# Side-chain replacements in a minibinder against Endonuclease III

The starting design is a 71-residue minibinder with three helices and an N-terminal loop. Its target is Endonuclease III protein, or possibly one domain of it.

Target sequence: MTAKGTYTLLLTLREPTTITFGAAGERDLAAGGYAYTGSAFGTGGFARIDRHRKLASGGQDVRHWHVDYLLGHPETALTDVLKTVGEDVECPVARTIATEATPIDGIGASDCDCDTHLAYAPDVEDLRQIVERAHESAQAGD

Starting binder sequence: QNFYDEDFPSPIMREAYFLILQYAEEKTEDELFALIAEQMSPEEAEDFRDDFSHLYYRIVRRLERERRRQQ

A model of the two together, with the target as the first chain:
């Protein structure tokens, strides 16, 4: 049985960096913490997180998704992943995070009603707490 | 909102998008993946399977939402 659900990647960016997110264009990103929210309801479920880890460690050069350009950048480190098992709450989680952190417009949201799935905070531990609350709220309906 | 308005950085993702959109009502995910995988090595196909499955899920979810709105 393959576990499925919603996840948020916690990343750090060590240096201010300009990243081109393919057709979505350039973003000037500050050093600090980044949270990217996605879903894992494909056949492999949460194995999608392993795919992200492989890309972050330099194990793959192909970029298919907006997040891949950030995740695969040499100054980026994937530090944690937070999950909600069994529920597709990608947009509610992304929206909640965007209200407490700084949204990075137009990343990862091209096929849904959310504005963005990527958000920033200077301190990744503050961002972790925001992400934890967002997942808790989405589960409880709070 | 539109995938083919340059939202995909890779040509193979765009091709997969249109394949799923056109045939998802007739073919299973596995059948559609087999068609796209014909242009890949086995290693490339293995690496692409997760990306394809994620794309398939997103398209099917969007199509289901659009059907509900039309009711």
């Amino acid at each position: 049985m393959t576990a499925k659900g919603t996840y948020t990647l916690l990343l750090t960016l060590r240096e201010p960096t300009t990243i081109t997110f393919g057709a979505a264009g350039e973003r000037d990103l500050a050093a600090g913490g980044y949270a990217y929210t996605g879903s894992a309801f494909g056949t492999g479920g949460f194995a999608r997180i392993d795919r992200h880890r492989k890309l972050a460690s330099g194990g793959q050069d192909v970029r298919h998704w907006h997040v891949d350009y950030l995740l695969g950048h040499p100054e980026t480190a994937l530090t944690d992943v937070l999950k909600t098992v069994g529920e597709d709450v990608e947009c509610p989680v992304a929206r909640t995070i965007a209200t407490e952190a700084t949204p990075i417009d137009g990343i990862g949201a091209s096929d849904c009603d959310c504005d963005t799935h990527l958000a920033y905070a200077p301190d990744v531990e503050d961002l972790r707490q925001i992400v934890e609350r967002a997942h808790e709220s989405a589960q409880a309906g709070d | 909102q539109n995938f083919y308005d340059e939202d995909f950085p890779s040509p193979i993702m765009r091709e997969a998008y249109f394949l799923i959109l056109q045939y998802a009502e007739e073919k299973t995910e596995d059948e559609l993946f087999a068609l796209i995988a014909e242009q890949m090595s086995p290693e490339e196909a293995e690496d692409f399977r997760d990306d394809f499955s994620h794309l398939y899920y997103r398209i099917v979810r969007r199509l289901e939402r659009e059907r509900r709105r039309q009711q």

The binder lays its third helix across the target. Acidic residues early in this helix face the target's Arg48, Arg51 and Lys54, while arginines further along face an acidic region that includes the target's Asp88, Glu90 and Asp111. The binder's N-terminal loop and first helix approach target His64 and Trp65, and its second helix reaches target Thr43.

All structures and binding outcomes here are computer predictions, and none has been measured. Each mutant is compared with the parent, meaning the best design up to that point.

## F48Y/Y57W

Both replacements lie in the third helix. Binder Phe48 rests against target His64, while Tyr57 lies on target Phe41 and hydrogen-bonds to target Asp88. The mutant is predicted to strengthen binding and becomes the parent.

Tyr48 keeps the His64 contact. Trp57 gives up the old contacts and settles on target Gly42, and binder Arg61 now meets Phe41. Glycine leaves backbone exposed, which may suit a broad indole ring, but either replacement could account for the gain.

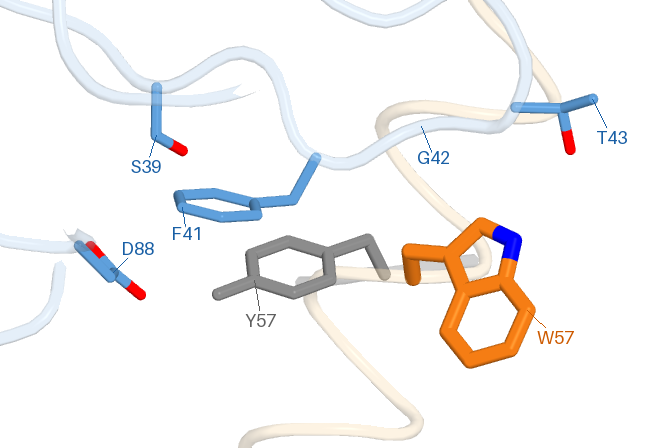
Y57W near target Phe41, Gly42 and Asp88, with the old side chain gray, the new one orange and target residues blue. These views use one predicted model apiece and draw its polar contacts as dashes; a bond that most other predictions lack is treated as absent in the text.

## S53N/R58L

In the same helix, Ser53 hydrogen-bonds to target Thr43, including its backbone. Arg58 hydrogen-bonds to target Ser39 and forms a salt bridge with target Glu90. This pair is expected to help, and it is carried forward.

Asn53 retains the backbone bond and packs against Thr43. Leu58 leans on target Trp65, and binder Trp57 extends its contact to target Ser39 and Phe41. Covering an aromatic surface with leucine may be worth more than an exposed salt bridge, though the two effects are not separated.

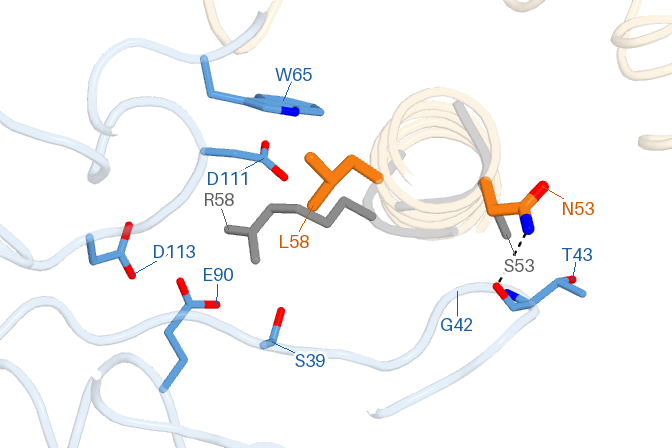
S53N and R58L with target Ser39, Thr43, Trp65 and Glu90.

## F3N/D7V

In the N-terminal loop, Phe3 touches target Asp111 and bonds through its backbone to target Ser110. Asp7 contacts target Ala23 and hydrogen-bonds to target His66. The predicted effect is neutral, so the parent stays.

Asn3 finds no lasting partner, Val7 meets Ser110, and the backbone of binder Glu6 bonds to His66. The loop seems able to exchange one set of contacts for another.

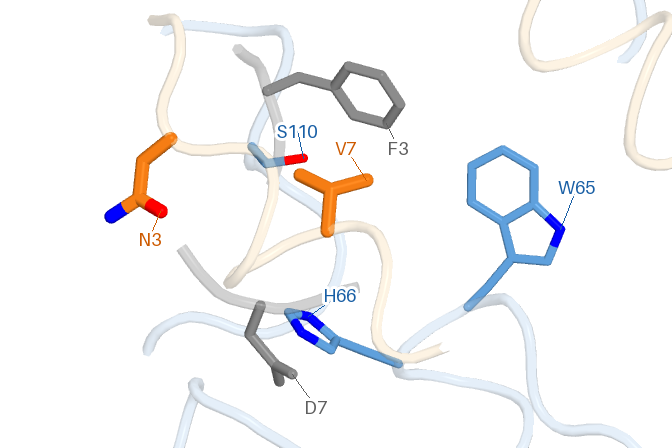
F3N and D7V near target Trp65, His66 and Ser110, with the old binder overlaid on the new pose.

## E29D/Y48H

Glu29, in the second helix, hydrogen-bonds to target Thr43, and Tyr48 sits against target His64. Together the replacements are predicted to destabilize the complex severely, and they are dropped.

Asp29 still bonds to Thr43, but His48 only grazes His64. The smaller, more polar ring may cover this site poorly, although the shorter acid could also contribute.

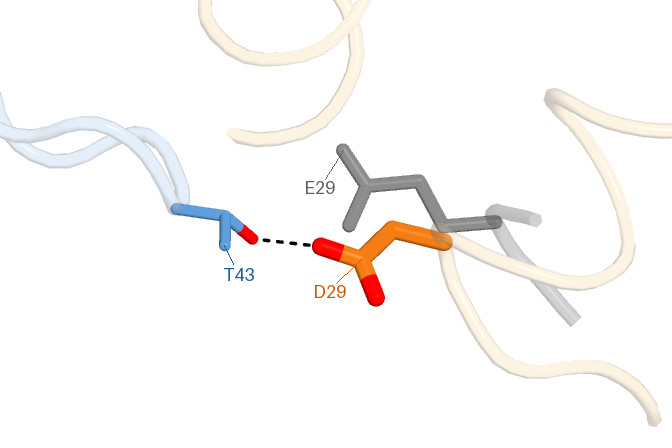
E29D beside target Thr43.

## Y48H/L55M

Here the replacement of Tyr48, the partner of target His64, accompanies one at Leu55, which rests on target Trp65. Binding is predicted to weaken, and the parent is kept.

Met55 maintains contact with Trp65, though binder Met13 loses it. His48 again hardly reaches His64. Both mutants containing Y48H suffer, which casts suspicion on it without isolating it.

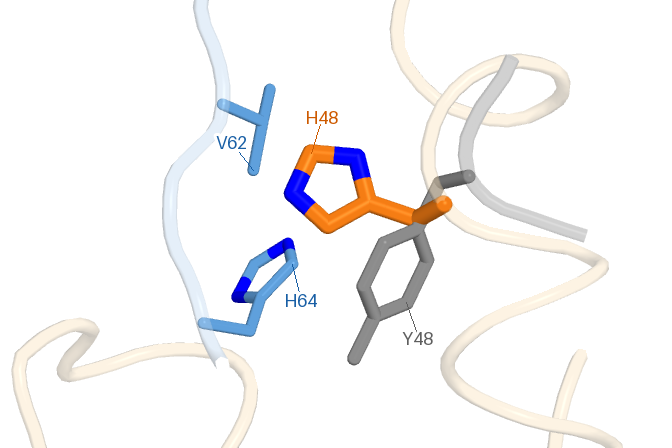
Y48H near target Val62 and His64.

## D51E/R62I

Binder Asp51, in the third helix, forms salt bridges with target Arg48 and Arg51, touches target His64 and hydrogen-bonds to target Trp65. Further along, Arg62 pairs with target Asp111. The mutant is expected to hurt badly and is set aside.

No reliable bound arrangement emerges, so new contacts cannot be assigned. Glutamate preserves the charge but adds a methylene, perhaps too much for a closely surrounded site. Losing Arg62 may add to the cost.

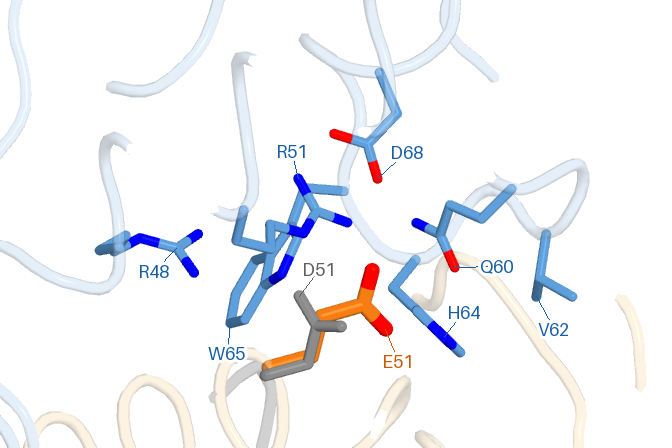
D51E, overlaid on the parent's pose, among target Arg48, Arg51, His64 and Trp65.

## F3M/R62H

Phe3 contacts target Ser110 and Asp111, and Arg62 makes its salt bridge to that same aspartate. Predicted binding is essentially unchanged, and the parent remains.

Met3 just brushes Asp111, while His62 hydrogen-bonds to it. Arginine appears dispensable here, which points toward D51E as the larger problem in the previous mutant, although histidine and isoleucine are hardly equivalent.

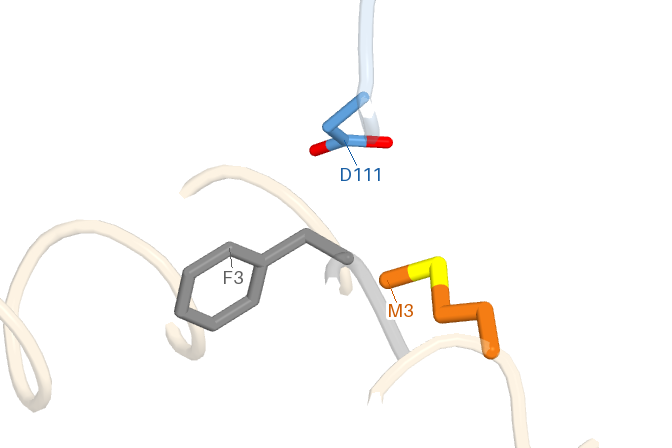
F3M near target Asp111, with the old binder overlaid on the new pose.

## E29T

This replacement changes only Glu29, the second helix's hydrogen-bonding link to target Thr43. It is predicted to be deleterious and is not retained.

Thr29 scarcely reaches Thr43. Nearby, binder Asn53 loses its bond to the Thr43 backbone and Trp57 leaves target Gly42. A longer, acidic side chain probably helps secure this edge of the interface.

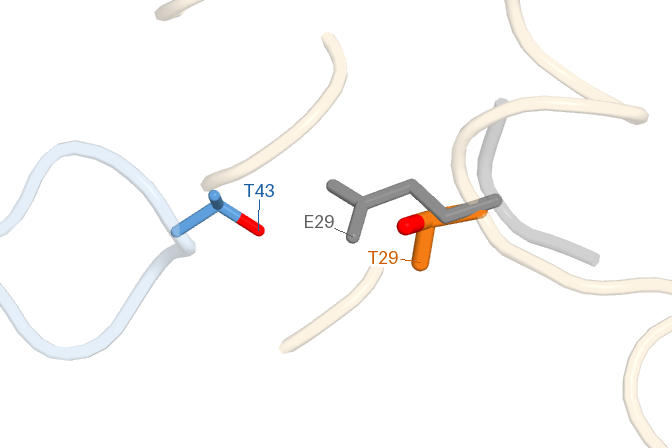
E29T beside target Thr43.

## L55Y

Leu55 projects from the third helix onto target Trp65. Tyrosine here is predicted to weaken binding greatly, so leucine stays.

Tyr55 still contacts Trp65, but binder Phe3, Pro9 and Asp50 each lose a contact elsewhere. The bulky ring may push the partners out of their close fit. Touching the same residue does not guarantee an equally good interaction.

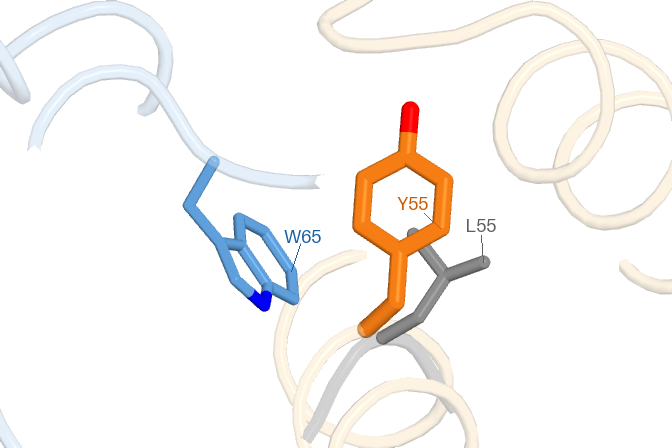
L55Y against target Trp65.

## D51S/W57Y

Asp51 engages target Arg48, Arg51, His64 and Trp65, while Trp57 covers target Ser39, Phe41 and Gly42. The mutant is predicted to destabilize the complex and is discarded.

Ser51 hydrogen-bonds to target Arg51 and Trp65 but cannot form salt bridges. Tyr57 lies on Phe41 and Gly42 and regains the bond to target Asp88. Serine seems to fit the site without supplying its preferred charge, though the smaller ring at 57 may share the blame.

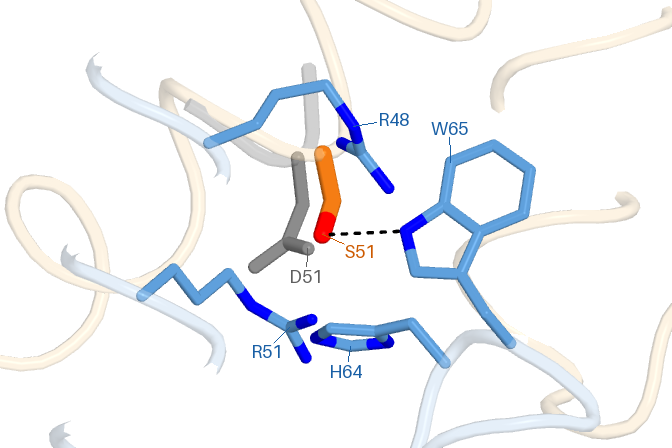
D51S among target Arg48, Arg51, His64 and Trp65.

## Y4M/N53Y

Tyr4, in the loop, touches target Trp65, and Asn53 packs against target Thr43 and bonds to its backbone. The pair makes little difference to predicted binding and is not adopted.

Met4 has no persistent contact, and Tyr53 lies against Thr43 without the hydrogen bond. Neither lost interaction appears essential.

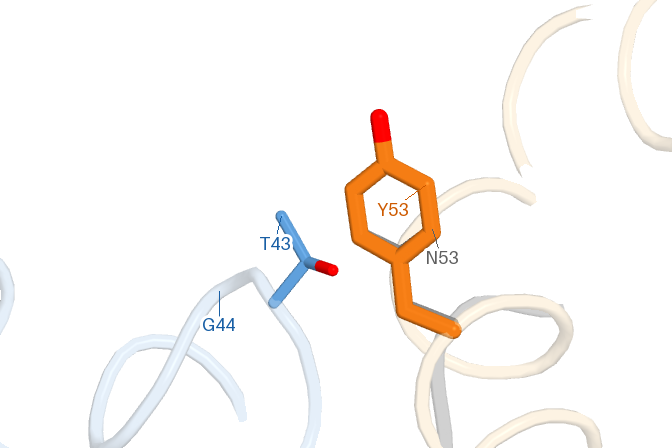
N53Y near target Thr43 and Gly44.

## D51L

Asp51, with its salt bridges to target Arg48 and Arg51 and its hydrogen bond to target Trp65, is now replaced alone. Leucine is predicted to be strongly deleterious, and the parent stands.

The mutant yields no dependable pose. Leucine resembles aspartate in shape but offers neither charge nor hydrogen bonding. Taken with the glutamate and serine mutants, this suggests that the site needs both a short side chain and a negative charge.

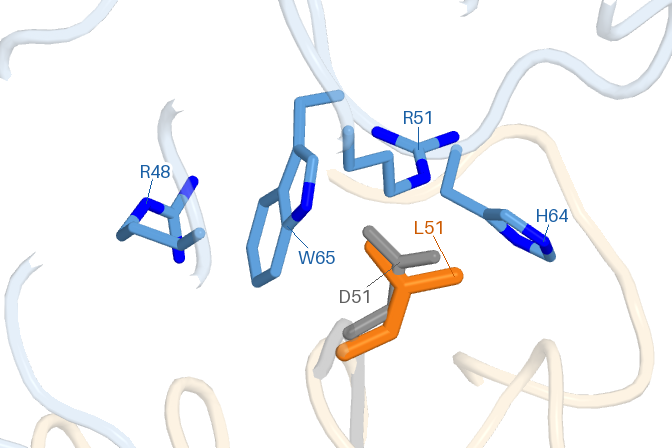
D51L with target Arg48, Arg51, His64 and Trp65.

## Y4F

This replacement removes the hydroxyl from Tyr4, which contacts target Trp65. It is predicted to be neutral, leaving the parent in place.

Phe4 holds no consistent contact with the target. As with methionine here, the loss costs little, so position 4 probably contributes little.

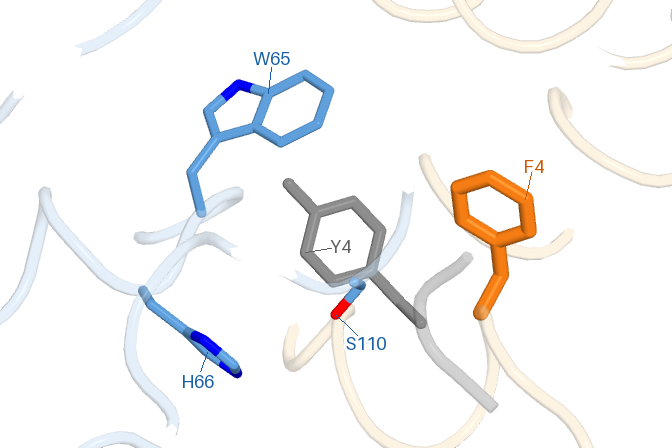
Y4F near target Trp65, His66 and Ser110.

## M13Y/Y48K

Met13, in the first helix, lies against target His64 and Trp65, and Tyr48 also meets His64. These replacements are expected to hurt and are not kept.

Tyr13 touches target Val62 and His64 but misses Trp65, and Lys48 finds no stable partner. Binder Ser10 and Asp51 also lose their His64 contacts. Packing around this histidine seems disturbed, and either replacement could be responsible.

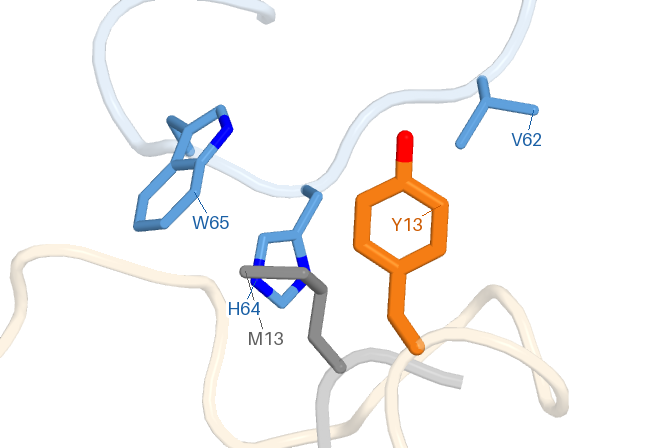
M13Y near target Val62, His64 and Trp65.

## R65P

Binder Arg65, late in the third helix, forms a salt bridge with target Asp111. Proline is predicted to weaken binding, so arginine remains.

Pro65 makes no lasting contact, and binder Arg61 also loses its bridge to Asp111. Proline removes the charge and lacks the backbone NH that a helix uses, so both lost pairing and distortion are plausible causes.

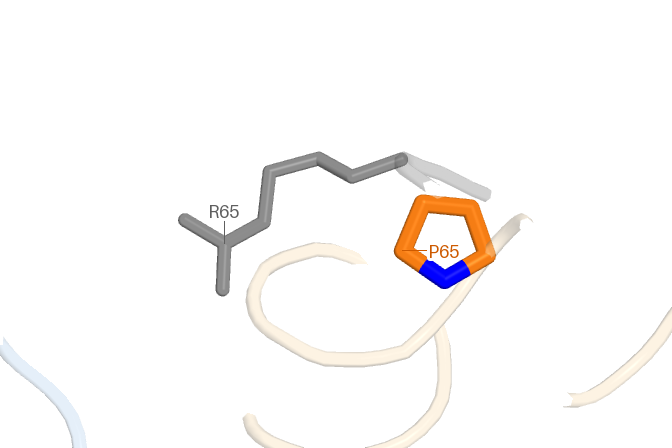
R65P, with the old binder overlaid on the new pose and no target residue close enough to draw.

## D7E/E29S

Asp7 contacts target Ala23 and His66, while Glu29 bonds to target Thr43. A less stable complex is predicted, and the parent is retained.

Glu7 lies against target Gly22 and Ala23 and bonds to the Ala23 backbone. Ser29 is almost out of reach of Thr43. The resemblance to E29T suggests that position 29 is the source of the loss, though D7E is not tested alone.

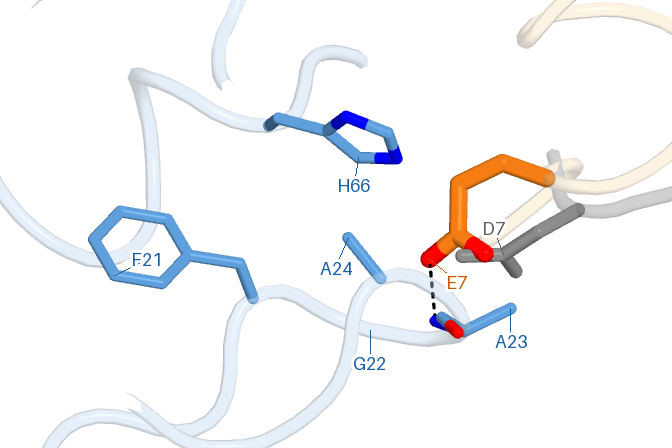
D7E near target Gly22, Ala23 and His66.

## F3R

Phe3, next to target Ser110 and Asp111, is replaced by a positively charged residue. No appreciable change in binding is predicted, and the parent stays.

Arg3 only skims target Ala109 and Ser110 and forms no salt bridge with Asp111. Placing opposite charges near each other does not ensure that they pair, especially on a loop that may be mobile.

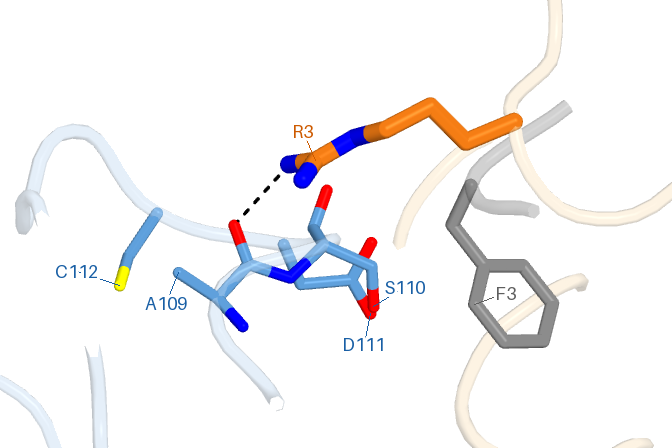
F3R near target Ala109, Ser110 and Asp111, with the old binder overlaid on the new pose.

## H54Y

Binder His54, in the third helix, packs against target Arg48 and Trp65. Tyrosine is expected neither to help nor to hurt, and it is not carried forward.

Tyr54 preserves both contacts and hydrogen-bonds to target Ser39. However, binder Trp57 loses Ser39 and Asn53 loses its bond to the target Thr43 backbone, so gains and losses may cancel.

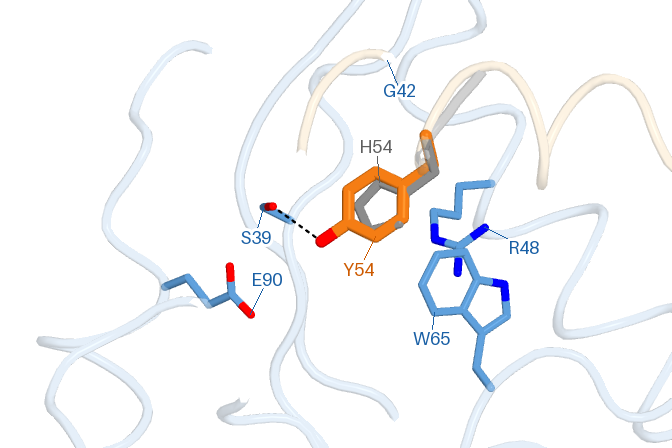
H54Y among target Ser39, Arg48 and Trp65.

## P9S

Pro9, in the loop before the first helix, rests against target His64 and Tyr69. Serine is predicted to be beneficial, and this mutant becomes the parent.

Ser9 hydrogen-bonds to target His66 and the backbone of target Ala23, and makes a backbone-to-backbone bond with His64. Unlike proline, serine has both a backbone NH and a hydroxyl, which probably let the loop satisfy polar groups that it could previously only sit beside.

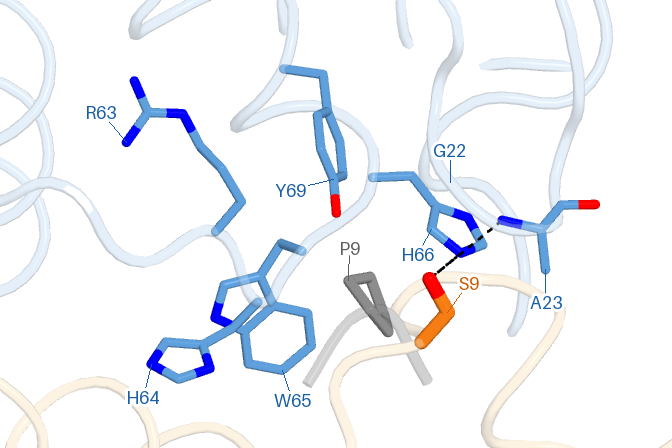
P9S with target Ala23, His64, His66 and Tyr69.

## The resulting design

The best design overall carries P9S/F48Y/S53N/Y57W/R58L. It is predicted to bind much more strongly than the starting design, and its interface is modelled with confidence.

Final binder sequence: QNFYDEDFSSPIMREAYFLILQYAEEKTEDELFALIAEQMSPEEAEDYRDDFNHLYWLIVRRLERERRRQQ

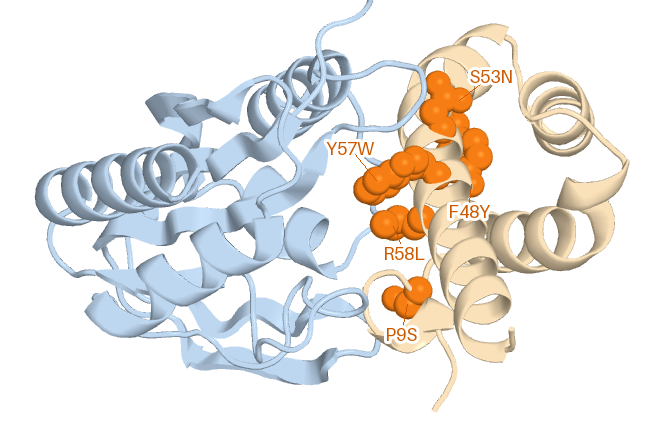
The final complex, with the target pale blue, the binder pale orange and the side chains that differ from the start as orange spheres.

## What this target wants from a binder

The predictions favor a short acid at binder position 51, facing target Arg48 and Arg51 and bonding to target Trp65. Around it, they favor close packing on target His64 and Trp65, supplied by binder Met13, Tyr48, Leu55 and Leu58, with histidine or tyrosine at 54. Binder Trp57 covers target Phe41 and Gly42. The support for Tyr48, Asn53, Trp57 and Leu58 comes from paired replacements, so their individual contributions remain uncertain.

Toward the edges, the predictions favor serine at binder position 9 to hydrogen-bond with the target's loops, glutamate at 29 to reach target Thr43, and arginine at 65 facing target Asp111. Binder positions 3, 4, 53 and 62 accept some variety.

The clearest things to avoid, each predicted to hurt on its own, are leucine at 51, tyrosine at 55, threonine at 29 and proline at 65. Paired mutants also argue against glutamate or serine at 51, serine at 29, and histidine or lysine at 48.